User: The target is the bacterial transcription elongation factor GreAB, possibly just one domain of it: MSRAFTKESTDDLVAGELPERPVPVHPNYVTPRGLEQLQARAKALQGEHEKLLAQAEEDSAAKQKLREIERDQRYLKAQLERAESVDPAGQPRDEVHFGAAVTMRGEDGKAHRFAIVGDDEADVAAGRISWASPLAKAMMGARVGDSVKWHRPAGDAEVEIVEIAYPRKS

The starting antibody Fv is: VH: EVQLQQSGADLVKPGASVKLSCTASGFELTKREVHWVKQRPEQGLEWIGRILLLFFVAKYDPKFQGKATITTDTSSNTAYLQLSSLTSEDTAVYYCASTDRYRPRTMEYWGQGTSVTVSS VL: DIQMTQSPASLSASVGETVTITCRASGNIKTDVAWYQQKQGKSPQLLVYSTDKLEDGVPSRFSGSGSGTQYSLKINSLQPEDFGSYYCQHQRNSLLTFGGGTKLEIK

Modelled complex:
């Protein structure tokens, strides 16, 4: 038995064992692809929720997983309600803005490329950073040839913007 | 007609804060950058900072880090400049200006200025 | 960081004269200098952008030029309405900087 996205159904849980996923206070800008991915993720979670709900009476692991899914559903619902899709075609193409793929060069001469995307699209290993990240904020508004200061745990670094590209319309 | 209308003059005490407003009519601020500029009596122009409205990212001249905060309210088409811990050095006229999206970094439209006087 | 030194700080000239105002950067900057005019008691107004492009409505007696570390605003055949203060402005690394200004006064 489960109530979809009701805090009262989680009152049966041991309080504090399953913390809510924080929803950022800044805007939820998304790429068109990122919006599609959020929608697909929400749909997949709904299907998994329905499947596990049928199992939960017999299996304490299924009950725990159901609580995790319901938490994630609340998060995704909030993010989808707040989502603001940003069309890369409308960006000033000579400046770093949301949706840009930016090539930068550090003081060691090595080039790195990052796409600036929404919070839920970020994956540093795949070369995607959140627009709200310190690196993205440092680069925002910069043009090719500008140097920006990136504040990081290892200390401040100077990076030069080498290339700015925006995805073409699909 | 394109216009930036700024809030009226303020007389404030040292140590207080003030929040100045800049309201656009005839265009949407969300399609532009908003800049704030300080001019002390008989002095030149000093750039305080700007806000990239789509991202709510403000950038400041290092001299104004911790002194100035630039924010927006897109529903009222208004940008704000908040100044904290006021001293006599903050006595000045403060201008807002906007850029044309097609000619970035050109402050094409200017508000009329807001006079802030800090005195005990 | 890059500082902008504007000269002269003050200039007296007669109607009909030609004057030149200069702005020098402490290091090499891109060709992205703007010039503003501010008349007494008024807000600044854009004159020149991108070093040498005139804003719409600005008389052709105004011209901008420069490259590297030195940029200039030239005013040919001064008119009575040209007296006031002039500021160069540069952007680098997402920060904007004004020159110290030039007060152009009638002789």
């Amino acid at each position: 038995m489960s109530r979809a996205f009701t805090k009262e159904s989680t009152d049966d849980l041991v309080a504090g064992e399953l913390p809510e996923r924080p929803v950022p206070v800044h805007p939820n800008y998304v790429t068109p692809r990122g919006l599609e991915q959020l929608q697909a993720r929400a749909k997949a979670l709904q299907g998994e929720h329905e499947k596990l709900l049928a199992q939960a009476e017999e299996d304490s692991a299924a009950k725990q997983k159901l609580r995790e899914i319901e938490r994630d559903q609340r998060y995704l619902k909030a993010q989808l309600e707040r989502a603001e899709s940003v069309d890369p075609a409308g960006q000033p193409r000579d400046e770093v803005h949301f949706g840009a793929a930016v090539t930068m060069r550090g003081e060691d001469g090595k080039a790195h490329r990052f796409a600036i995307v929404g919070d839920d699209e970020a994956d540093v290993a795949a070369g995607r950073i959140s627009w709200a990240s310190p690196l993205a904020k440092a680069m925002m508004g910069a043009r090719v040839g500008d140097s920006v200061k990136w504040h990081r745990p290892a200390g401040d670094a100077e990076v030069e913007i080498v290339e700015i590209a925006y995805p073409r319309k699909s | 007609e394109v216009q930036l209308q700024q809030s009226g003059a303020d007389l404030v005490k040292p140590g207080a804060s003030v929040k100045l407003s800049c309201t656009a009519s005839g265009f949407e601020l969300t399609k532009r950058e908003v800049h704030w500029v300080k001019q002390r009596p008989e002095q030149g122009l000093e750039w305080i900072g700007r806000i990239l409205l789509l991202f709510f990212v403000a950038k400041y001249d290092p001299k104004f880090q911790g002194k100035a905060t630039i924010t927006t309210d897109t529903s009222s088409n208004t940008a704000y400049l908040q100044l904290s811990s006021l001293t006599s050095e903050d006595t000045a006229v403060y201008y807002c200006a906007s850029t044309d999206r097609y000619r970035p970094r050109t402050m094409e439209y200017w508000g009329q200025g807001t006079s802030v006087t800090v005195s005990s | 960081d890059i500082q902008m030194t504007q000269s002269p700080a003050s200039l007296s000239a007669s109607v009909g004269e030609t004057v030149t105002i200069t702005c020098r950067a402490s290091g090499n900057i891109k060709t992205d200098v703007a010039w503003y005019q501010q008349k007494q008691g008024k807000s600044p107004q854009l004159l020149v952008y991108s070093t040498d492009k005139l804003e719409d409505g600005v008389p052709s007696r105004f011209s901008g030029s420069g490259s590297g570390t030195q940029y200039s605003l030239k005013i040919n055949s001064l008119q009575p309405e040209d007296f006031g203060s002039y500021y160069c402005q540069h952007q680098r690394n997402s920060l904007l900087t004004f020159g110290g200004g030039t007060k152009l006064e009638i002789k």

Which site are we looking at?

Expert: The target site includes Pro27, Tyr29, Val86, Gly90 to Pro92, Glu95, His97, Phe98 and Trp131. It also takes in helical Lys137 and Ala138, a loop from Met140 to Arg143, and a strand from Gly145 to Val148. All structures and binding effects here come from computation, with nothing measured. Numbering runs sequentially along each chain, without an antibody scheme.

Each candidate is compared with the parent sequence, the best design up to that point. The first parent is the starting Fv, whose position on the target is uncertain.

User: Would heavy-chain p.Leu54Ile be a step backward for this binder?

Expert: Yes, predicted binding worsens. The mutation keeps this CDR-H2 residue hydrophobic but moves its branch nearer the backbone. Neither version docks reliably, so contacts cannot explain the decline.

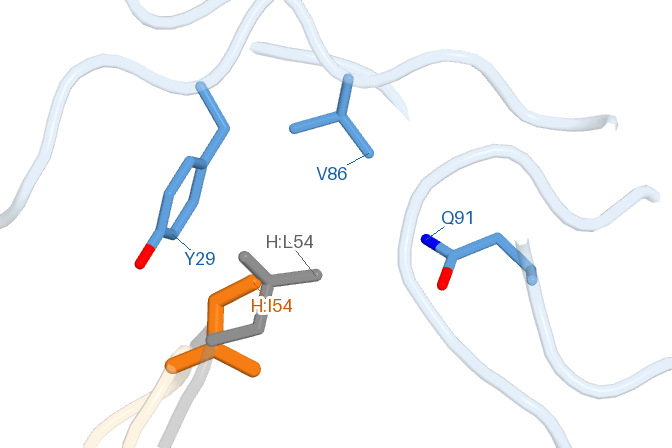
Heavy-chain p.Leu54Ile with target Tyr29, Val86 and Gln91, showing the old side chain in gray, the new one in orange and target residues in blue. Dashes in these pictures mark polar contacts in a single prediction; the description keeps to bonds found in a majority of the models.

User: Might the heavy-chain p.Lys59Tyr variant be expected to bind more poorly?

Expert: Yes, poorer binding is expected. A flexible, positive side chain in CDR-H2 becomes a neutral aromatic one. The placement is uncertain before and after, so no particular interaction can be blamed.

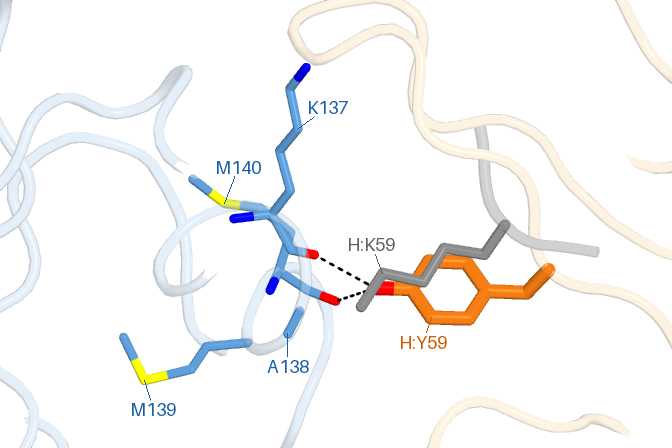
Heavy-chain p.Lys59Tyr with target Lys137, Ala138, Met139 and Met140.

User: How's binding affected by heavy-chain p.Arg101Glu?

Expert: Negatively, in the prediction. This reverses a charge in CDR-H3, but without a dependable binding geometry there is no telling which target charges, if any, are involved.

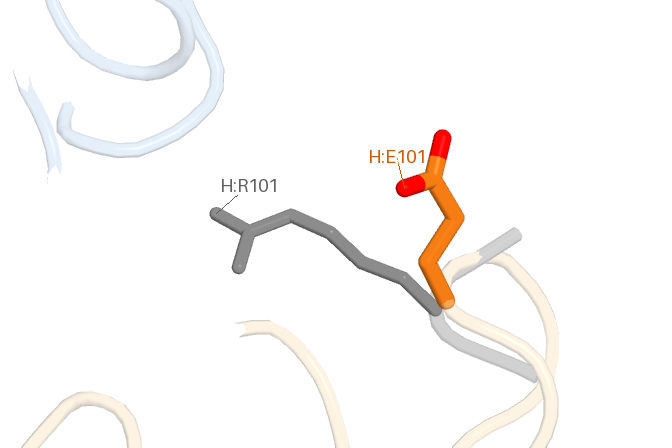
Heavy-chain p.Arg101Glu, with the old binder overlaid on the new pose and no target residue near enough to draw.

User: Does heavy-chain p.Lys59Leu cost us anything in binding?

Expert: Yes, some predicted binding is lost, and the docking remains unresolved. Both an aromatic and an aliphatic replacement fare worse than lysine in this parent. Its charge or flexibility may be useful, though no contact supports that guess.

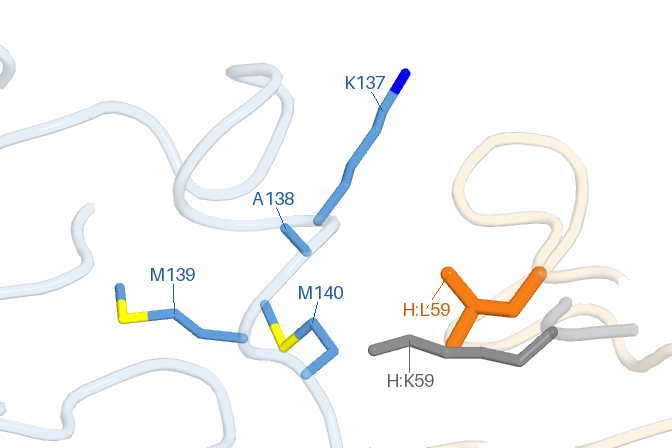
Heavy-chain p.Lys59Leu with target Lys137, Ala138, Met139 and Met140.

User: Is it true that heavy-chain p.Leu52Ala would leave binding unaffected?

Expert: No, binding is predicted to drop. Trimming leucine to a methyl group removes hydrophobic surface from CDR-H2. That could matter, but neither version settles on the target clearly enough to show it.

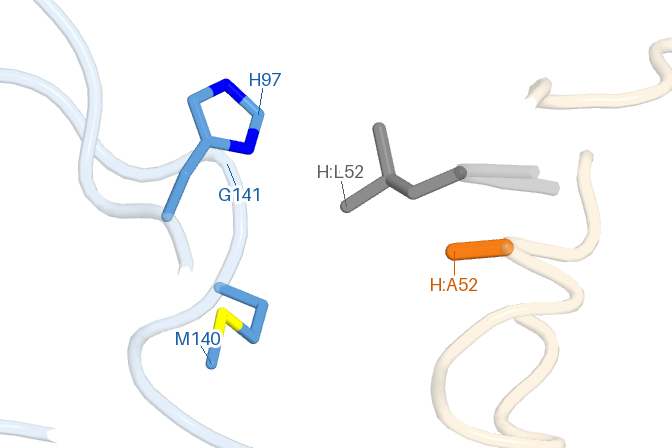
Heavy-chain p.Leu52Ala with target His97, Met140 and Gly141.

User: Claim: the light-chain p.Ser94Leu variant is a better binder than the parent sequence. Agree or disagree?

Expert: Agree, it is predicted to bind far better. With serine at this CDR-L3 position the antibody has no reliable placement. With leucine it has one, and the new side chain rests against target Gly141, Ala142 and Val148.

These residues offer a largely nonpolar surface, which a small, polar serine is poorly suited to cover. Leucine probably buries that patch and anchors the complex. This candidate becomes the parent sequence.

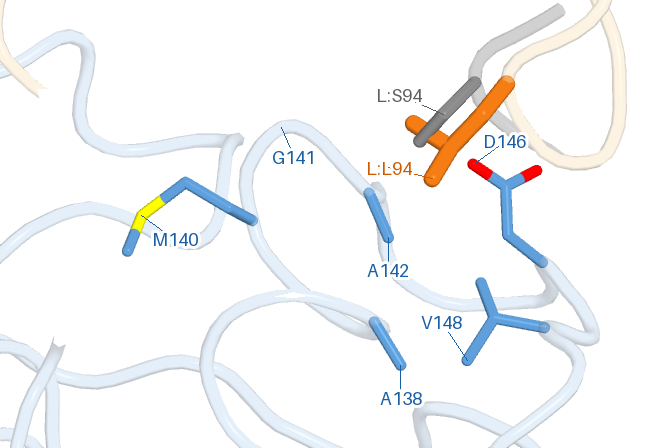
Light-chain p.Ser94Leu with target Ala138, Met140, Gly141, Ala142, Asp146 and Val148.

User: Would light-chain p.Asp32Trp be a step backward?

Expert: Yes, modelled binding worsens. In CDR-L1, Asp32 lies against target Arg143 and forms a salt bridge with it. Tryptophan still touches the arginine but cannot pair with it as an opposite charge. The large ring apparently fails to make up for the lost bridge.

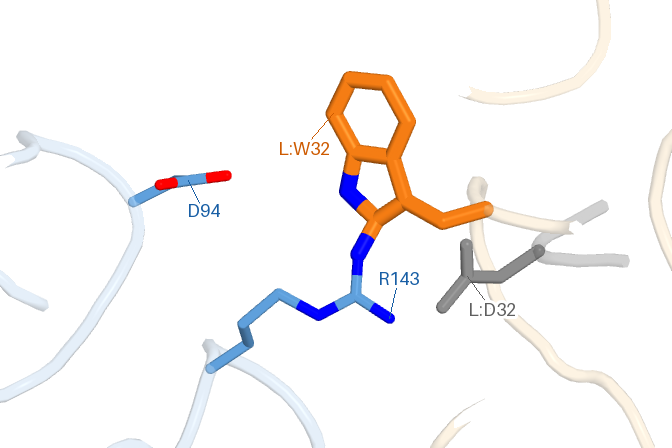
Light-chain p.Asp32Trp with target Asp94 and Arg143.

User: Might the light-chain p.Asn93Lys variant be expected to bind more poorly?

Expert: No; predicted binding is similar. Asn93 in CDR-L3 hydrogen-bonds through its backbone to target Asp146, and it both touches target Ser147 and bonds to that residue's backbone. Lysine trades these for a hydrogen bond to the backbone of target Gly145, while light-chain Arg92 comes near the equally positive target Arg143.

The strand seems to accept more than one polar arrangement. With no clear gain, the parent keeps Asn93.

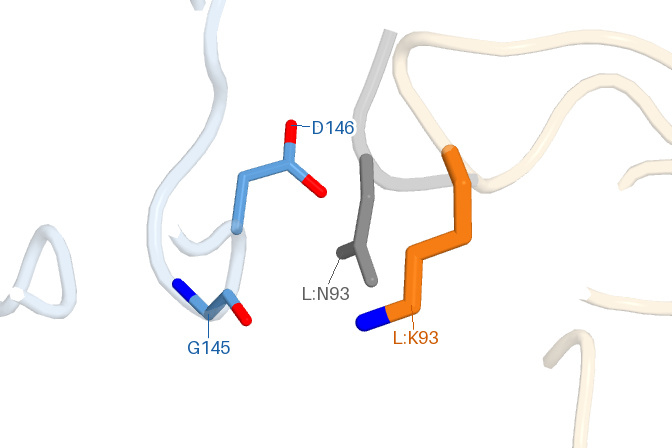
Light-chain p.Asn93Lys with target Gly145 and Asp146, the old binder overlaid on the new pose.

User: How's binding affected by heavy-chain p.Leu54Phe?

Expert: Positively, according to the prediction. Both leucine and phenylalanine sit against target Tyr29 and hydrogen-bond to it through their backbone. The neighbouring heavy-chain Phe55 loses its own contact with Tyr29.

The contacts alone therefore do not explain the gain, although a flat ring may fit the tyrosine better than either leucine or the isoleucine tried in the starting Fv. Phe54 joins light-chain Leu94 in the parent sequence.

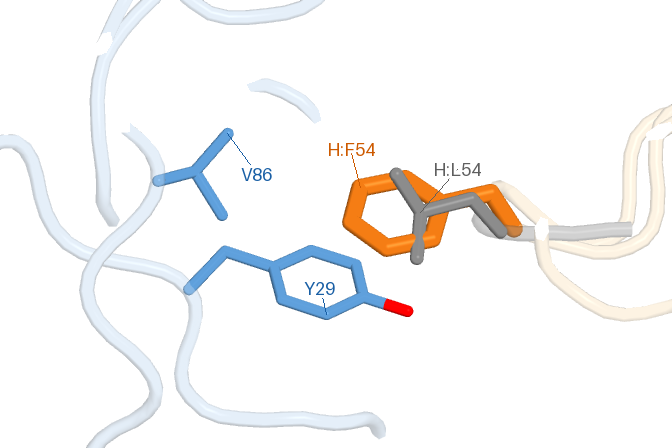
Heavy-chain p.Leu54Phe with target Tyr29 and Val86.

User: Does heavy-chain p.Tyr102Gly cost us anything in binding?

Expert: No cost; predicted binding holds. Neither tyrosine nor glycine at this CDR-H3 position makes a lasting contact with the target, which probably explains why a whole ring can go unnoticed. Nothing is gained either, so Tyr102 stays.

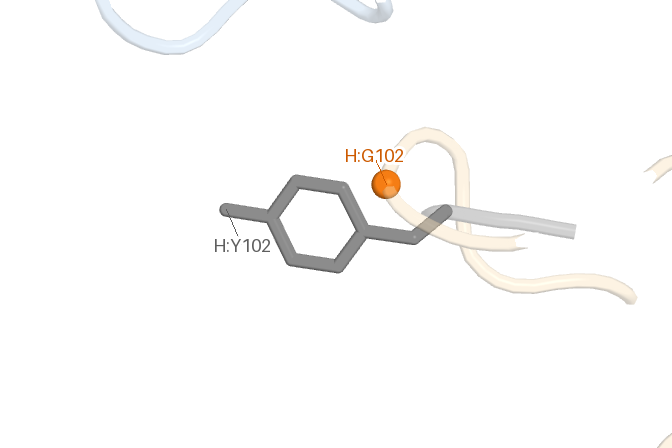
Heavy-chain p.Tyr102Gly, with no target residue near enough to draw.

User: Is it true that light-chain p.Asp32Arg would leave binding unaffected?

Expert: No, computed binding drops. The salt bridge to target Arg143 gives way to two positive side chains in contact. The new arginine does form a salt bridge with target Asp146 and a hydrogen bond to the backbone of target Val144. Meanwhile, heavy-chain Arg105 loses its bridge to target Asp94 and bonds to the backbone of target Gly141.

The new interactions do not appear to compensate. Together with the tryptophan result, this suggests that the negative charge facing Arg143 is what matters here.

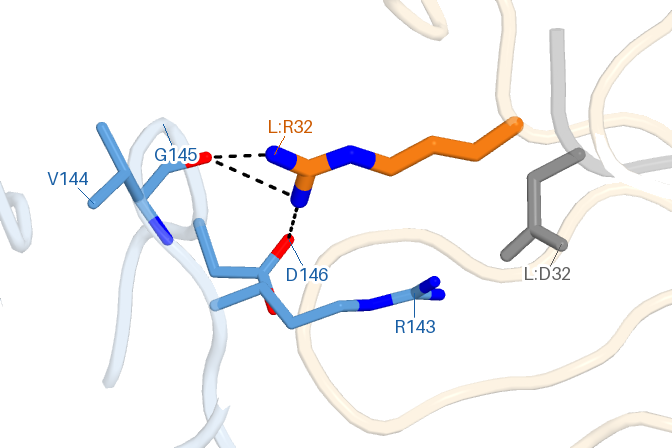
Light-chain p.Asp32Arg with target Arg143, Val144, Gly145 and Asp146.

User: Claim: the heavy-chain p.Phe55Met variant is a better binder than the parent sequence. Agree or disagree?

Expert: Disagree; it is predicted to bind worse. Phe55 in CDR-H2 nestles among target His97, Phe98, Trp131 and Met140. Methionine keeps the others but loses His97. Nearby, heavy-chain Val57 shifts from target Lys137 to Met140, and heavy-chain Lys59 gains a hydrogen bond to the backbone of Lys137.

This ring-rich pocket probably suits a rigid aromatic group better than a slender, flexible chain, so the parent keeps phenylalanine.

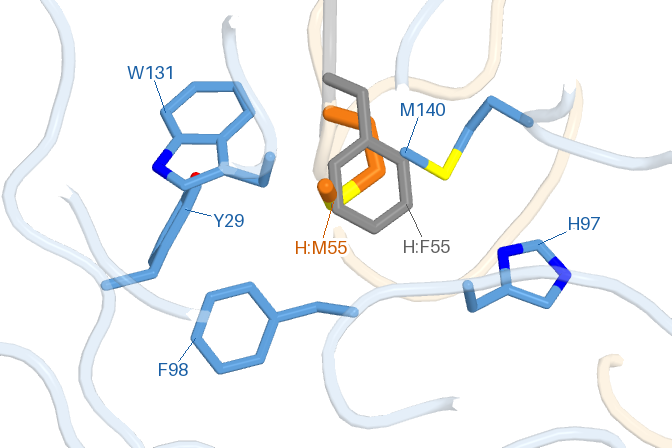
Heavy-chain p.Phe55Met with target Tyr29, His97, Phe98, Trp131 and Met140.

User: Would light-chain p.Gln91Tyr be a step backward?

Expert: Yes, a large one in predicted binding. Glutamine and tyrosine at this CDR-L3 position both only graze target Arg143, so direct contacts do not account for it.

The changes lie elsewhere. Heavy-chain Arg105 exchanges its salt bridge to target Asp94 for one to Asp146 and bonds to the backbone of target Gly141, while light-chain Arg92 approaches the positive charge of Arg143. The bulky ring may disturb the surrounding loops, but that is an inference.

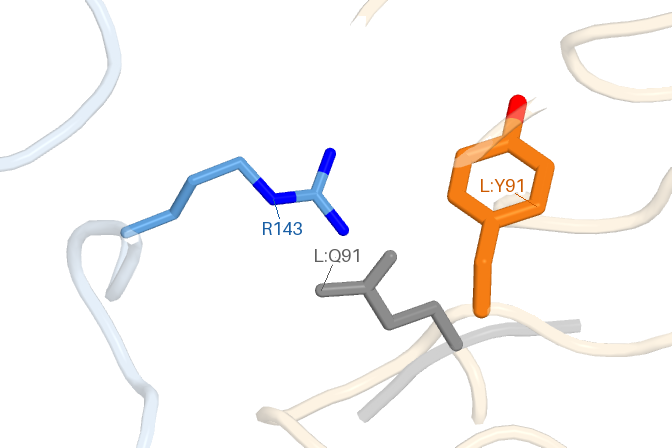
Light-chain p.Gln91Tyr with target Arg143.

User: Might the heavy-chain p.Phe55Tyr variant be expected to bind more poorly?

Expert: No; it is expected to bind far better. Tyrosine preserves the ring's contacts with target His97, Phe98, Trp131 and Met140. It also adds hydrogen bonds to His97 and to the backbone of Phe98.

Set beside methionine, this suggests that the ring fills the pocket while the added hydroxyl secures it to polar partners. Tyr55 is carried into the parent sequence.

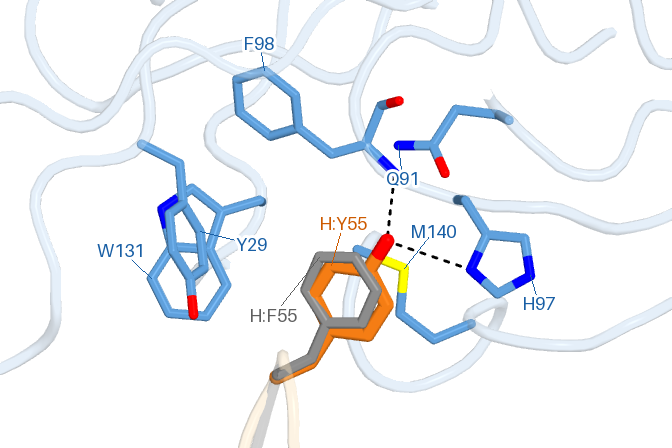
Heavy-chain p.Phe55Tyr with target Tyr29, Gln91, His97, Phe98, Trp131 and Met140.

User: How's binding affected by heavy-chain p.Pro104Ala?

Expert: It isn't, really, in the prediction. Pro104 in CDR-H3 leans on target Glu95, whereas alanine only brushes it. Heavy-chain Arg101 also gains a hydrogen bond to target Gln91. These changes may offset each other, or both may be minor. The parent retains proline.

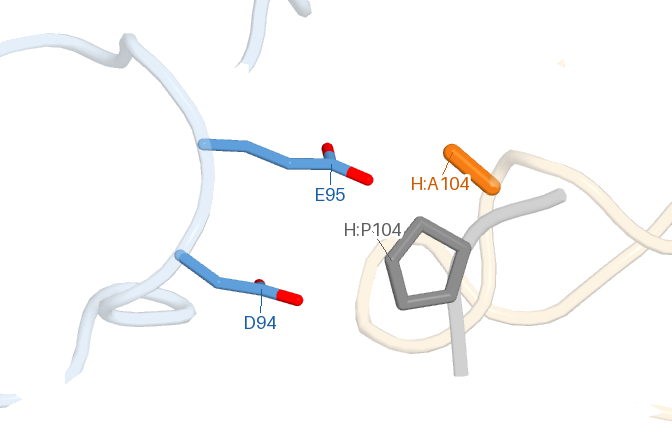
Heavy-chain p.Pro104Ala with target Asp94 and Glu95.

User: Which design comes out best overall?

Expert: The one combining light-chain p.Ser94Leu with heavy-chain p.Leu54Phe and p.Phe55Tyr. It has a confidently modelled interface and is predicted to bind far better than the starting Fv.

Its sequence is: VH: EVQLQQSGADLVKPGASVKLSCTASGFELTKREVHWVKQRPEQGLEWIGRILLFYFVAKYDPKFQGKATITTDTSSNTAYLQLSSLTSEDTAVYYCASTDRYRPRTMEYWGQGTSVTVSS VL: DIQMTQSPASLSASVGETVTITCRASGNIKTDVAWYQQKQGKSPQLLVYSTDKLEDGVPSRFSGSGSGTQYSLKINSLQPEDFGSYYCQHQRNLLLTFGGGTKLEIK

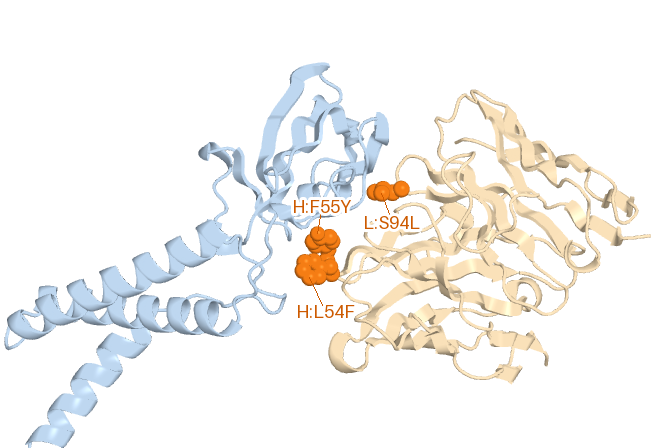
The whole final complex, with the target in pale blue, the binder in pale orange and side chains that differ from the start as orange spheres.

User: What does this target want from a binder?

Expert: The predictions favor two anchors. One is a hydrophobic leucine at light-chain 94, covering target Gly141, Ala142 and Val148. The other is tyrosine at heavy-chain 55, supplying a ring and a hydroxyl to the pocket of target His97, Phe98, Trp131 and Met140. Beside it, an aromatic heavy-chain Phe54 meets target Tyr29 and Val86, with heavy-chain Leu52, Phe56 and Val57 contacting target Met140, Pro27 and Lys137, respectively.

They also favor a negative charge at light-chain 32, facing target Arg143. Heavy-chain Arg105 bridges target Glu95 and Asp146 in the final model, though no mutation tests it directly. Heavy-chain 102 and 104 and light-chain 93 tolerate the replacements tried.

The predictions argue against tryptophan or arginine at light-chain 32, methionine at heavy-chain 55 and, especially, a bulky tyrosine at light-chain 91. They also favor keeping heavy-chain Leu52, Lys59 and Arg101, with less certainty, since those mutations are assessed only in an Fv without a settled position on the target.